The target is the DNA polymerase beta-like N-terminal domain-containing protein from Dehalococcoidia bacterium.

Target sequence: MVSNKEIAELFDSMASLLEIKGDSIFKIRAYRRAARIIEQLPTPLEQAIKDGVNLMSIPGIGKAISNKIEEMVSTGKVATYERLKGELSPRNL

Starting nanobody, numbered sequentially along the chain: QVQLQESGGGLVQAGGSLRLSCAASGNLFRFNEVGWYRQAPGKERELVASINRRGSTEYADSVKGRFTISRDNAKNTVYLQMNSLKPEDTAVYYCAAARDYLYSSDDSDDPVTTYWGQGTQVTVSS

In silico complex, binder last:
């Protein structure tokens, strides 16, 4: 049920939150690069996971990104994203 | 295990030029991106310039047109050419490199590992 577009949007959102926090540009770009790769994949990631494909075999997709894709597909949420959102509450702004 | 060593800093008058070098102990092609950050006294560290594996570059708005990042793969070195220097450019300049996903790992939540040099001081006098 989770589309590649939704997963890519999650990573773009994470990159945007990190940018607001002034985090490492390399981390920000890693999430954005992952989003672009995912948008261009010919096969739904949910199907790839069901088929037992190792997501780390995709260039630009490492262990941290792969784990977050699997978390999003299985639960609909990514803990790191929820934490980042909480850290940017109105009090922190 | 990667070590980054900056050089080329120093004291220079406004309008002058410096070239910073960052020598890596490992193969720079293993890094997705390499770049330069700077930190002025009392300020947050900020990106100055970066160059990725494909040669694409980015610059902070405050340095566009004055600074040029480049790489020499044969020497395993990244350079920052700094022209038309201003007192506002005074800072400690750090080389940084990022390596993604195939990094050995513990259960890091971060998508990349970033390696930092020790920094080199650039001081621009008026």

Every structure here, and every verdict on binding, was computed; none was measured at the bench.

## Variant 1: CDR3, positions 101 and 110

If p.Tyr101Met/p.Asp110Leu was engineered into this binder, the target was predicted to find it a looser partner. The starting design remained the reference.

Both residues sat in the binder's CDR3. Tyr101 had rested on the target's Gly60, while Asp110 had lain along the target's Lys27 and formed a salt bridge with it. The model gave no trustworthy placement for either replacement. Leucine has no charge to offer Lys27, which may have contributed, but the two edits were not separated.

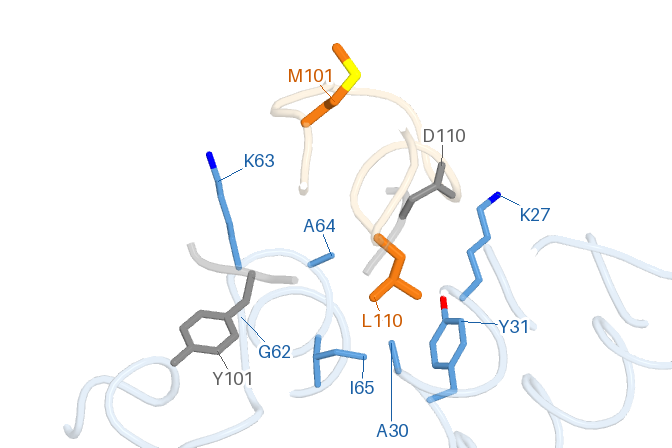
Close-up of p.Tyr101Met/p.Asp110Leu, with the old side chains in gray, the new ones in orange and target residues, including Lys27, Gly62 and Lys63, in blue. Throughout, dashed lines are the polar contacts of just the one model drawn; only those that persist from model to model count as bonds in the text.

## Variant 2: CDR3, positions 98 and 101

Consider p.Ala98Leu/p.Tyr101His, which was predicted to worsen binding. The reference did not change.

In the reference, the binder's Ala98 sat against the target's Phe26, and Tyr101 again touched Gly60. Neither new side chain could be placed reliably. Leucine is larger than alanine, so it may have crowded the spot beside Phe26. With histidine arriving at the same time, that was only a suspicion.

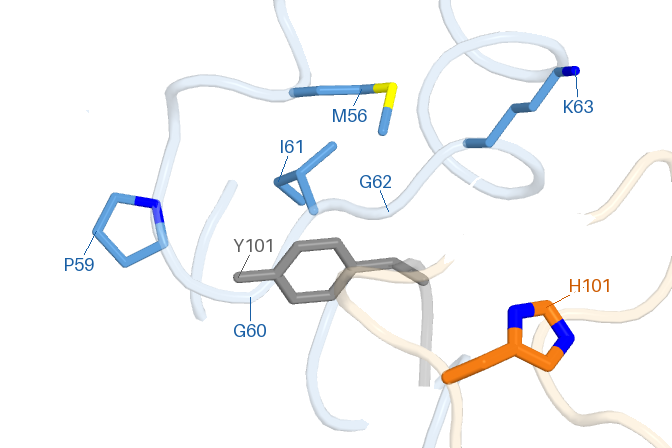
Close-up of p.Tyr101His, with target residues including Gly60, Gly62 and Lys63.

## Variant 3: CDR3, positions 101, 109 and 111

p.Tyr101Asp/p.Asp109Lys/p.Pro111Ala left the binder a much weaker one, by prediction. The reference stayed put.

Asp109 had been a busy binder residue. It formed salt bridges with the target's Lys68 and Arg83 and a hydrogen bond to Thr80, and its backbone made another hydrogen bond to Lys68. Pro111 had packed among the target's Lys27, Ala30, Tyr31 and Ile65, and Tyr101 had met Gly60. None of the replacements settled into a dependable position. Lysine at 109 would have put a positive charge where the target was already positive, so repulsion was a likely part of the loss, though not a proven one.

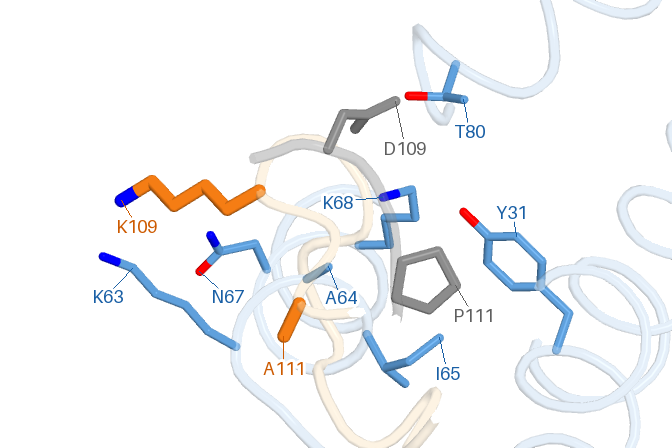
Close-up of p.Asp109Lys and p.Pro111Ala, laid onto the earlier design's pose, with target residues including Tyr31, Ile65, Lys68 and Thr80.

## Variant 4: CDR3, positions 98, 100 and 101

Variant p.Ala98Arg/p.Asp100Pro/p.Tyr101Leu was annotated, on computed grounds, as strongly affinity-lowering. The reference was kept.

Here Ala98 lost its place against the target's Phe26, Asp100 its salt bridge with Arg33, and Tyr101 its contact with Gly60. The model could not say with confidence where the new side chains went. Arginine is far bulkier than alanine, and that may have been hard to fit beside Phe26. The three edits came as a package, so the blame could not be divided.

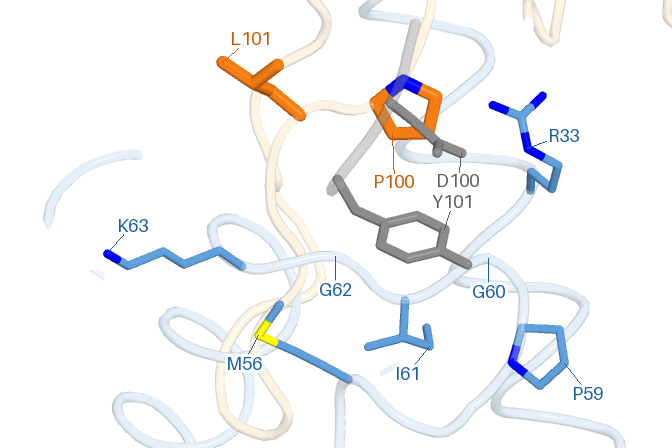
Close-up of p.Asp100Pro and p.Tyr101Leu, laid onto the earlier design's pose, with target residues including Arg33, Gly60 and Lys63.

## Variant 5: CDR3, position 98

In silico, the p.Ala98Leu variant's affinity declined relative to the reference, which therefore stood.

This time the edit was alone, so the predicted loss belonged to it. Binder Ala98 had packed against the target's Phe26, and Leu98 had no reliable modelled position. Leucine is nonpolar, as alanine is, so polarity was an unlikely culprit. Its extra size was the more plausible one.

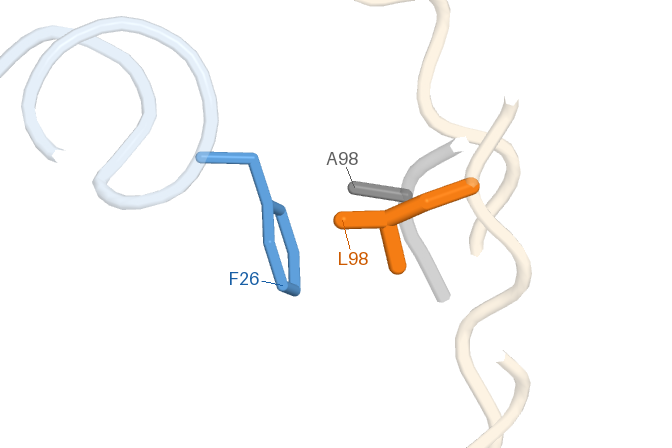
Close-up of p.Ala98Leu beside the target's Phe26.

## Variant 6: CDR3, positions 100, 101 and 109

If p.Asp100Arg/p.Tyr101Lys/p.Asp109Tyr was engineered into this binder, the target was predicted to find it a far looser partner. The reference held.

The edits removed two acidic binder residues: Asp100, paired with the target's Arg33, and Asp109, paired with Lys68 and Arg83 and hydrogen-bonded to Thr80. They also added two basic ones, with Lys101 replacing the tyrosine that had touched Gly60. No new contacts could be read with confidence. The likely trouble was charge, since this face of the target is rich in lysine and arginine.

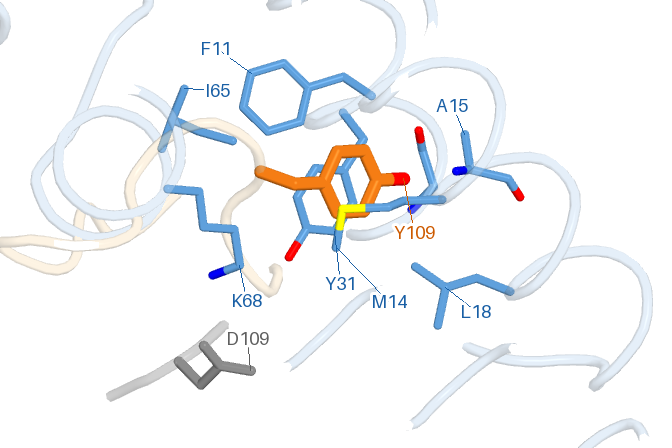
Close-up of p.Asp109Tyr, laid onto the earlier design's pose, with target residues including Tyr31, Ile65 and Lys68.

## Variant 7: CDR3, positions 111 and 112

Consider p.Pro111Val/p.Val112Ile, which was predicted to worsen binding badly. The reference was unchanged.

Binder Pro111 had nestled against the target's Lys27, Ala30, Tyr31 and Ile65, with Val112 next door on Phe26 and Lys27. These looked like gentle edits, one nonpolar side chain for another, yet the model lost its grip on where both residues sat. The contacts did not explain so large a predicted drop.

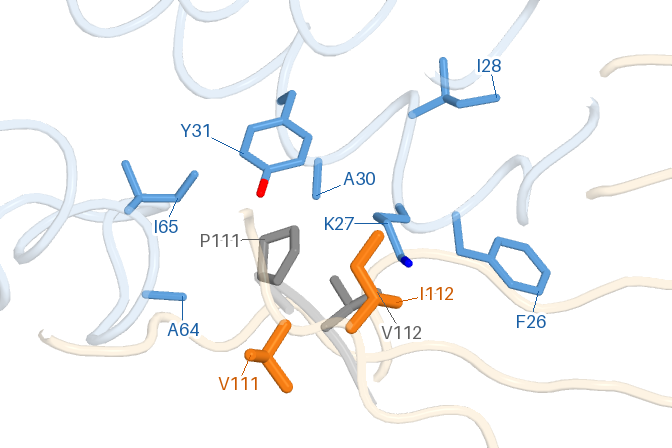
Close-up of p.Pro111Val/p.Val112Ile, laid onto the earlier design's pose, with target residues including Phe26, Lys27, Tyr31 and Ile65.

## Variant 8: CDR3, positions 109 and 111

p.Asp109Met/p.Pro111Ala left the binder a much weaker one, according to the model. The reference carried on.

Asp109 had held the target's Lys68 and Arg83 by charge and Thr80 by a hydrogen bond. Pro111 had filled its place among Lys27, Ala30, Tyr31 and Ile65. Neither replacement was placed convincingly. Methionine is uncharged and could not have kept the salt bridges, which probably mattered. How much Ala111 added was unknown.

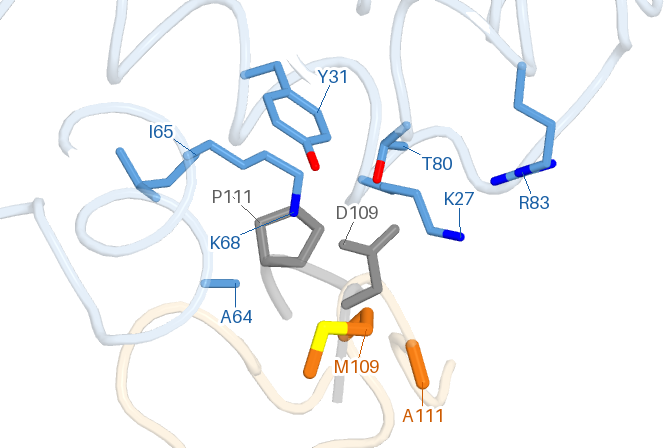
Close-up of p.Asp109Met/p.Pro111Ala, with target residues including Tyr31, Ile65, Lys68, Thr80 and Arg83.

## Variant 9: CDR2 position 50, CDR3 positions 109 and 114

Variant p.Ser50Tyr/p.Asp109His/p.Thr114Met was annotated as affinity-lowering, again a computed label. The reference stayed in place.

Ser50, in the binder's CDR2, had hydrogen-bonded to the target's Arg29. Asp109 had made its polar contacts with Lys68, Arg83 and Thr80, and Thr114 had leaned on Phe26. All three new side chains lacked a credible position. Histidine does not carry aspartate's negative charge, so the salt bridges were probably missed, but three edits moved together.

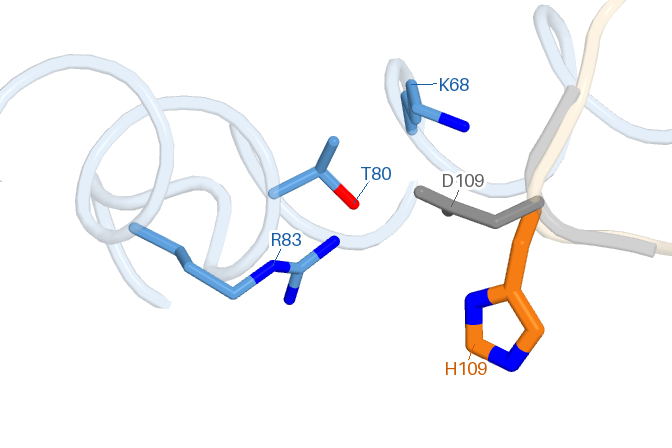
Close-up of p.Asp109His, with the target's Lys68, Thr80 and Arg83.

## Variant 10: CDR3, position 101

In silico, the p.Tyr101Ile variant's affinity improved over the reference. The edit was carried forward, and this variant became the new reference.

With only one edit, the predicted gain was isoleucine's own. Tyr101 had packed on the target's Gly60; Ile101 packed on Gly62 and Lys63 instead. Isoleucine is smaller than tyrosine and lacks its polar hydroxyl, which may have suited this stretch better. Methionine and leucine are nonpolar too and had fared poorly here, but only alongside other edits.

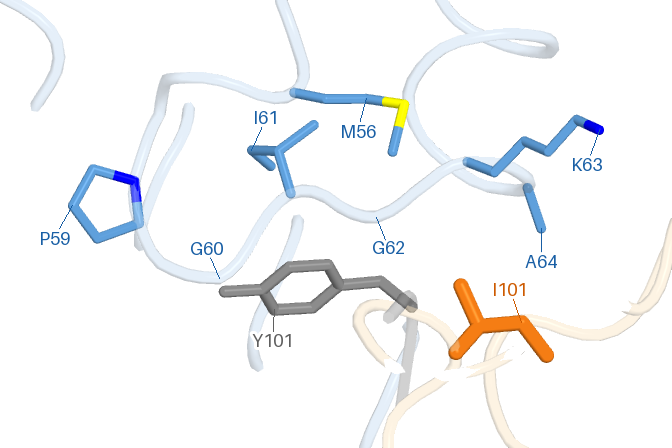
Close-up of p.Tyr101Ile, with target residues including Gly60, Gly62 and Lys63.

## Variant 11: CDR3, positions 101, 107 and 112

If p.Ile101Val/p.Asp107Arg/p.Val112Thr was engineered into this binder, the target was predicted to find it a looser partner. The reference kept Ile101.

This variant could be inspected. Val101 gave up the packing on the target's Gly62 and Lys63, though its backbone hydrogen-bonded with the backbone of Lys63. Asp107 had formed a salt bridge with Lys63, whereas Arg107 found no lasting contact. Thr112 only grazed Phe26, Lys27 and Ala30, where Val112 had packed on the first two. Like charges at Arg107 and Lys63 offered one plausible reason for the decline.

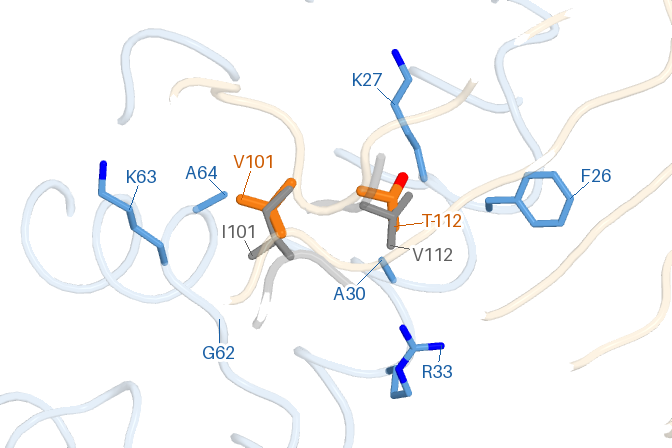
Close-up of p.Ile101Val and p.Val112Thr, with target residues including Phe26, Lys27, Gly62 and Lys63.

## Variant 12: CDR3, positions 108 and 111

Consider p.Ser108Gln/p.Pro111Asn, which was predicted to worsen binding severely. The reference was retained.

Binder Ser108 had made only slight contact with the target's Ala64, so there was little to lose there. Pro111 had much more, packed on Lys27, Ala30, Tyr31 and Ile65. Neither new residue had a firm modelled position. Asparagine's polarity may have suited that packed spot poorly, but it could not be the whole story, since nonpolar valine and alanine had also failed there in company.

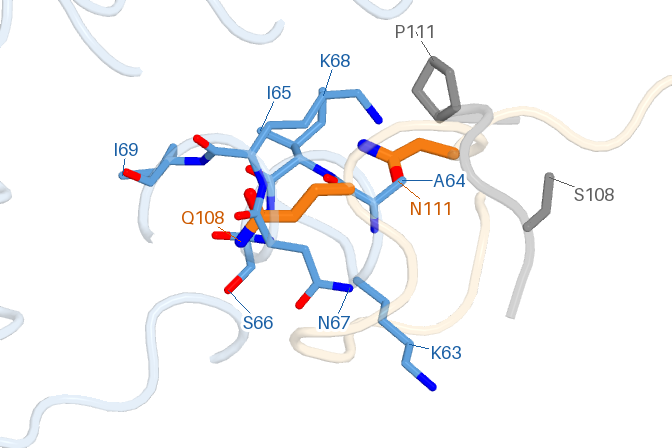
Close-up of p.Ser108Gln/p.Pro111Asn, laid onto the earlier design's pose, with target residues including Lys63, Ala64, Ile65 and Lys68.

## Variant 13: CDR1 position 33, CDR3 positions 102 and 110

p.Glu33Ala/p.Leu102Lys/p.Asp110Glu left the binder a far weaker one in the prediction. The reference did not move.

Glu33, in the binder's CDR1, had packed on the target's Phe26 and bridged to both Arg29 and Arg33. Leu102 had packed on Gly62, and Asp110 had paired with Lys27. The replacements could not be located with any assurance. Alanine has no charge for the two arginines, a likely contributor. Glu110 did keep its negative charge, so charge alone gave no reason to fault that edit.

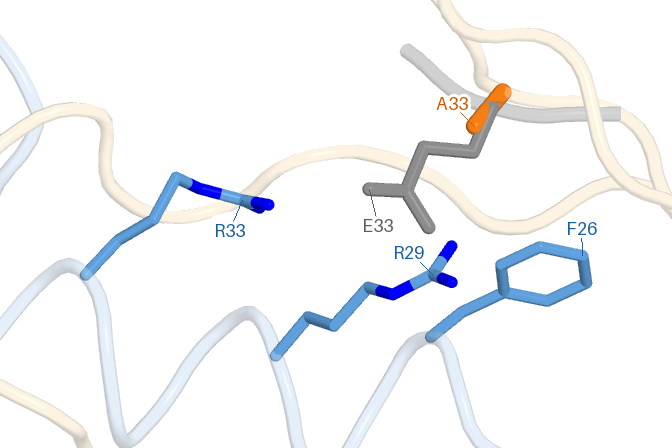
Close-up of p.Glu33Ala, laid onto the earlier design's pose, with the target's Phe26, Arg29 and Arg33.

## Variant 14: CDR3, positions 102, 111 and 112

Variant p.Leu102Ile/p.Pro111Phe/p.Val112Gln was annotated as strongly affinity-lowering, by computation. The reference survived intact.

Leu102 had sat on the target's Gly62, Pro111 among Lys27, Ala30, Tyr31 and Ile65, and Val112 on Phe26 and Lys27. The model was unsure of all three successors. Phenylalanine is much bulkier than proline and may not have fitted the same space. The other two edits could have hurt as well.

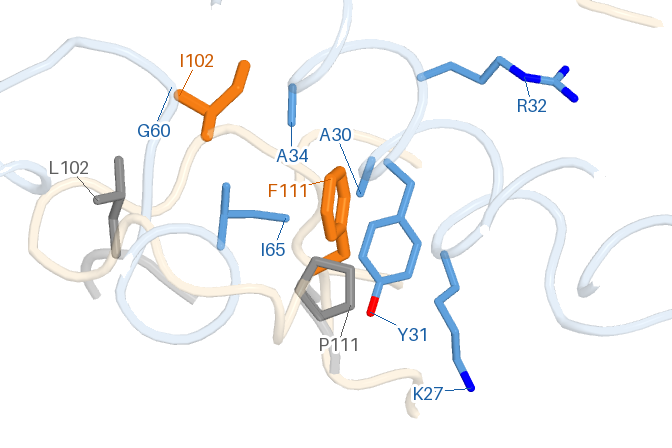
Close-up of p.Leu102Ile and p.Pro111Phe, laid onto the earlier design's pose, with target residues including Lys27, Tyr31, Gly60 and Ile65.

## Variant 15: CDR1 position 33, CDR3 positions 100 and 102

In silico, the p.Glu33Asp/p.Asp100Ile/p.Leu102Tyr variant's affinity improved over the reference. All three edits were carried forward in a new reference.

Asp33 kept the contacts Glu33 had made: packing on the target's Phe26 and salt bridges with Arg29 and Arg33. Asp100 no longer had a steady partner by this stage, and Ile100 packed on Gly60. Tyr102 still packed on Gly62, and its side chain added a hydrogen bond to the backbone of Gly60. Elsewhere, binder Ala96 now packed on Phe26, and the backbones of Ile101 and Lys63 hydrogen-bonded. The new contacts around Gly60 probably helped, but the gain belonged to the group.

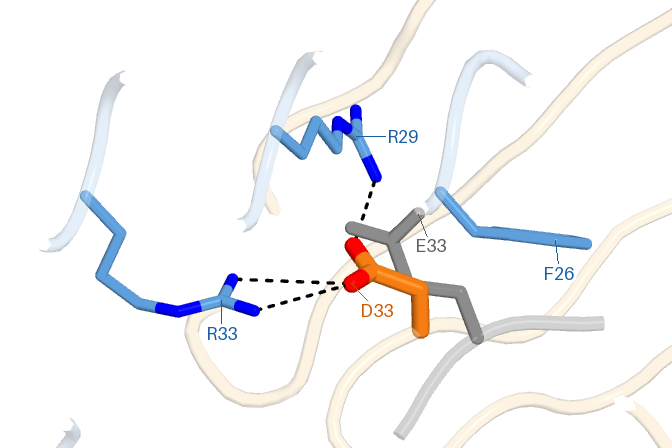
Close-up of p.Glu33Asp, with the target's Phe26, Arg29 and Arg33.

## Variant 16: CDR1 position 34, CDR3 position 104

If p.Val34Met/p.Ser104Pro was engineered into this binder, the target was predicted to find it a far tighter partner. Both edits were carried forward, and the reference changed again.

Position 34 made only light contact with the target's Phe26 before and after. Ser104 had hardly met Lys63, whereas Pro104 packed on it. Tyr37 also gained packing on Ile25, and Tyr102 on Met56, while Asp109 lost its packing on Thr80 and its salt bridge with Arg83. The contacts pointed towards proline, less polar than serine, but Met34 was never tested apart from it.

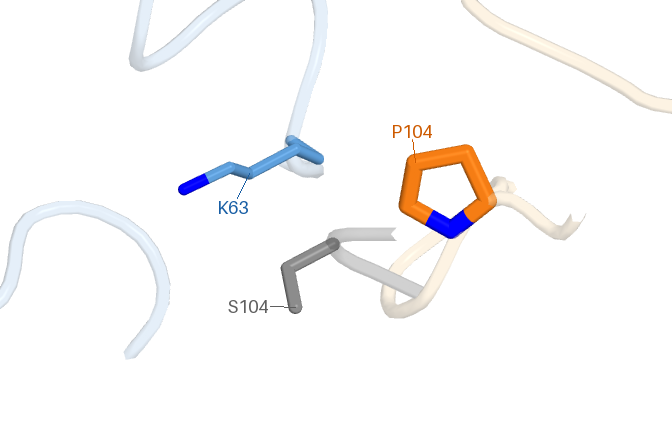
Close-up of p.Ser104Pro beside the target's Lys63, with the old binder laid onto the new pose.

## Variant 17: CDR1, position 33

Consider p.Asp33Glu, which was predicted to worsen binding greatly. The reference kept Asp33.

The edit was alone, so the predicted loss was its own. Glu33 still packed on the target's Phe26 and still bridged to Arg29 and Arg33, but it lost the packing on Arg29. Around it, binder Glu58 gained a salt bridge with Arg29, while Ser56 lost a backbone hydrogen bond to that same arginine. Glutamate has the same charge but is longer, which may have disturbed the fit. These modest changes did not fully account for so large a drop.

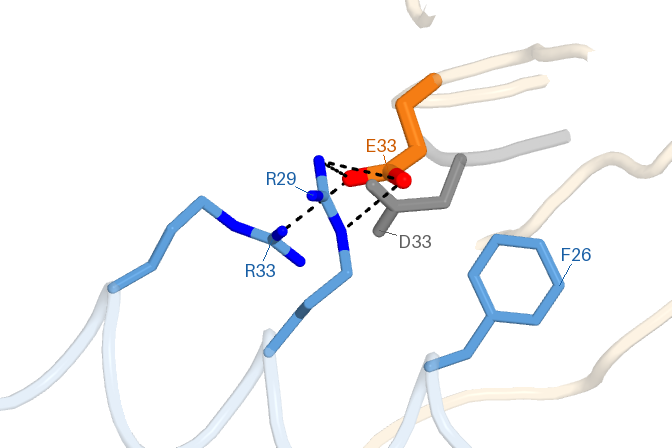
Close-up of p.Asp33Glu, with the target's Phe26, Arg29 and Arg33.

## Variant 18: CDR1 position 33, CDR3 positions 100 and 109

p.Asp33Ser/p.Ile100Val/p.Asp109Glu left the binder a much weaker one, as modelled. The reference remained as it was.

Asp33 had paired with the target's Arg29 and Arg33, Ile100 had packed on Gly60, and Asp109 had held Lys68 and Thr80. No replacement had a dependable placement. Serine is uncharged and could not have bridged to the arginines, a probable part of the loss. Valine and glutamate were milder edits, and their shares stayed unknown.

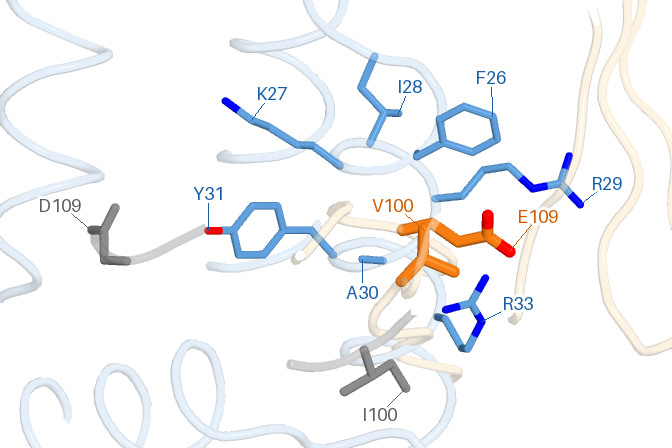
Close-up of p.Ile100Val and p.Asp109Glu, laid onto the earlier design's pose, with target residues including Phe26, Lys27, Tyr31 and Arg33.

## The best design

The best design was the reference that came out of variant 16. It carried p.Glu33Asp/p.Val34Met/p.Asp100Ile/p.Tyr101Ile/p.Leu102Tyr/p.Ser104Pro and was predicted to bind far better than the start.

Final sequence: QVQLQESGGGLVQAGGSLRLSCAASGNLFRFNDMGWYRQAPGKERELVASINRRGSTEYADSVKGRFTISRDNAKNTVYLQMNSLKPEDTAVYYCAAARIIYYPSDDSDDPVTTYWGQGTQVTVSS

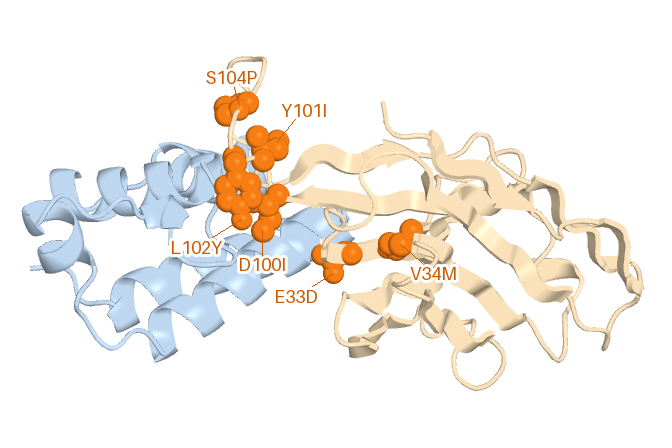
The whole final complex, with the target in pale blue, the binder in pale orange and the side chains that differ from the start as orange spheres.

## What this target wants from a binder

The predictions favored acidic binder side chains facing the target's basic residues. Asp33 met Arg29 and Arg33, Asp109 met Lys68, and Asp110 met Lys27. At 33, even glutamate was predicted to be much worse when tried alone. Every replacement at 109 and 110 lost too, though always in company.

Near the target's Phe26, they favored a small residue at 98, where leucine alone was predicted to hurt. Pro111 and Val112 also looked worth keeping, since every variant that changed them lost, but no edit there was tested singly.

Along Gly60 to Lys63, they favored Ile101, the one gain there seen in isolation. Ile100, Tyr102 and Pro104 also made good contacts, but each arrived with other edits, so their separate worth is open.

What to avoid, on these predictions, is added positive charge facing this basic surface, extra bulk at 98, and the assumption that a similar side chain will be a safe swap.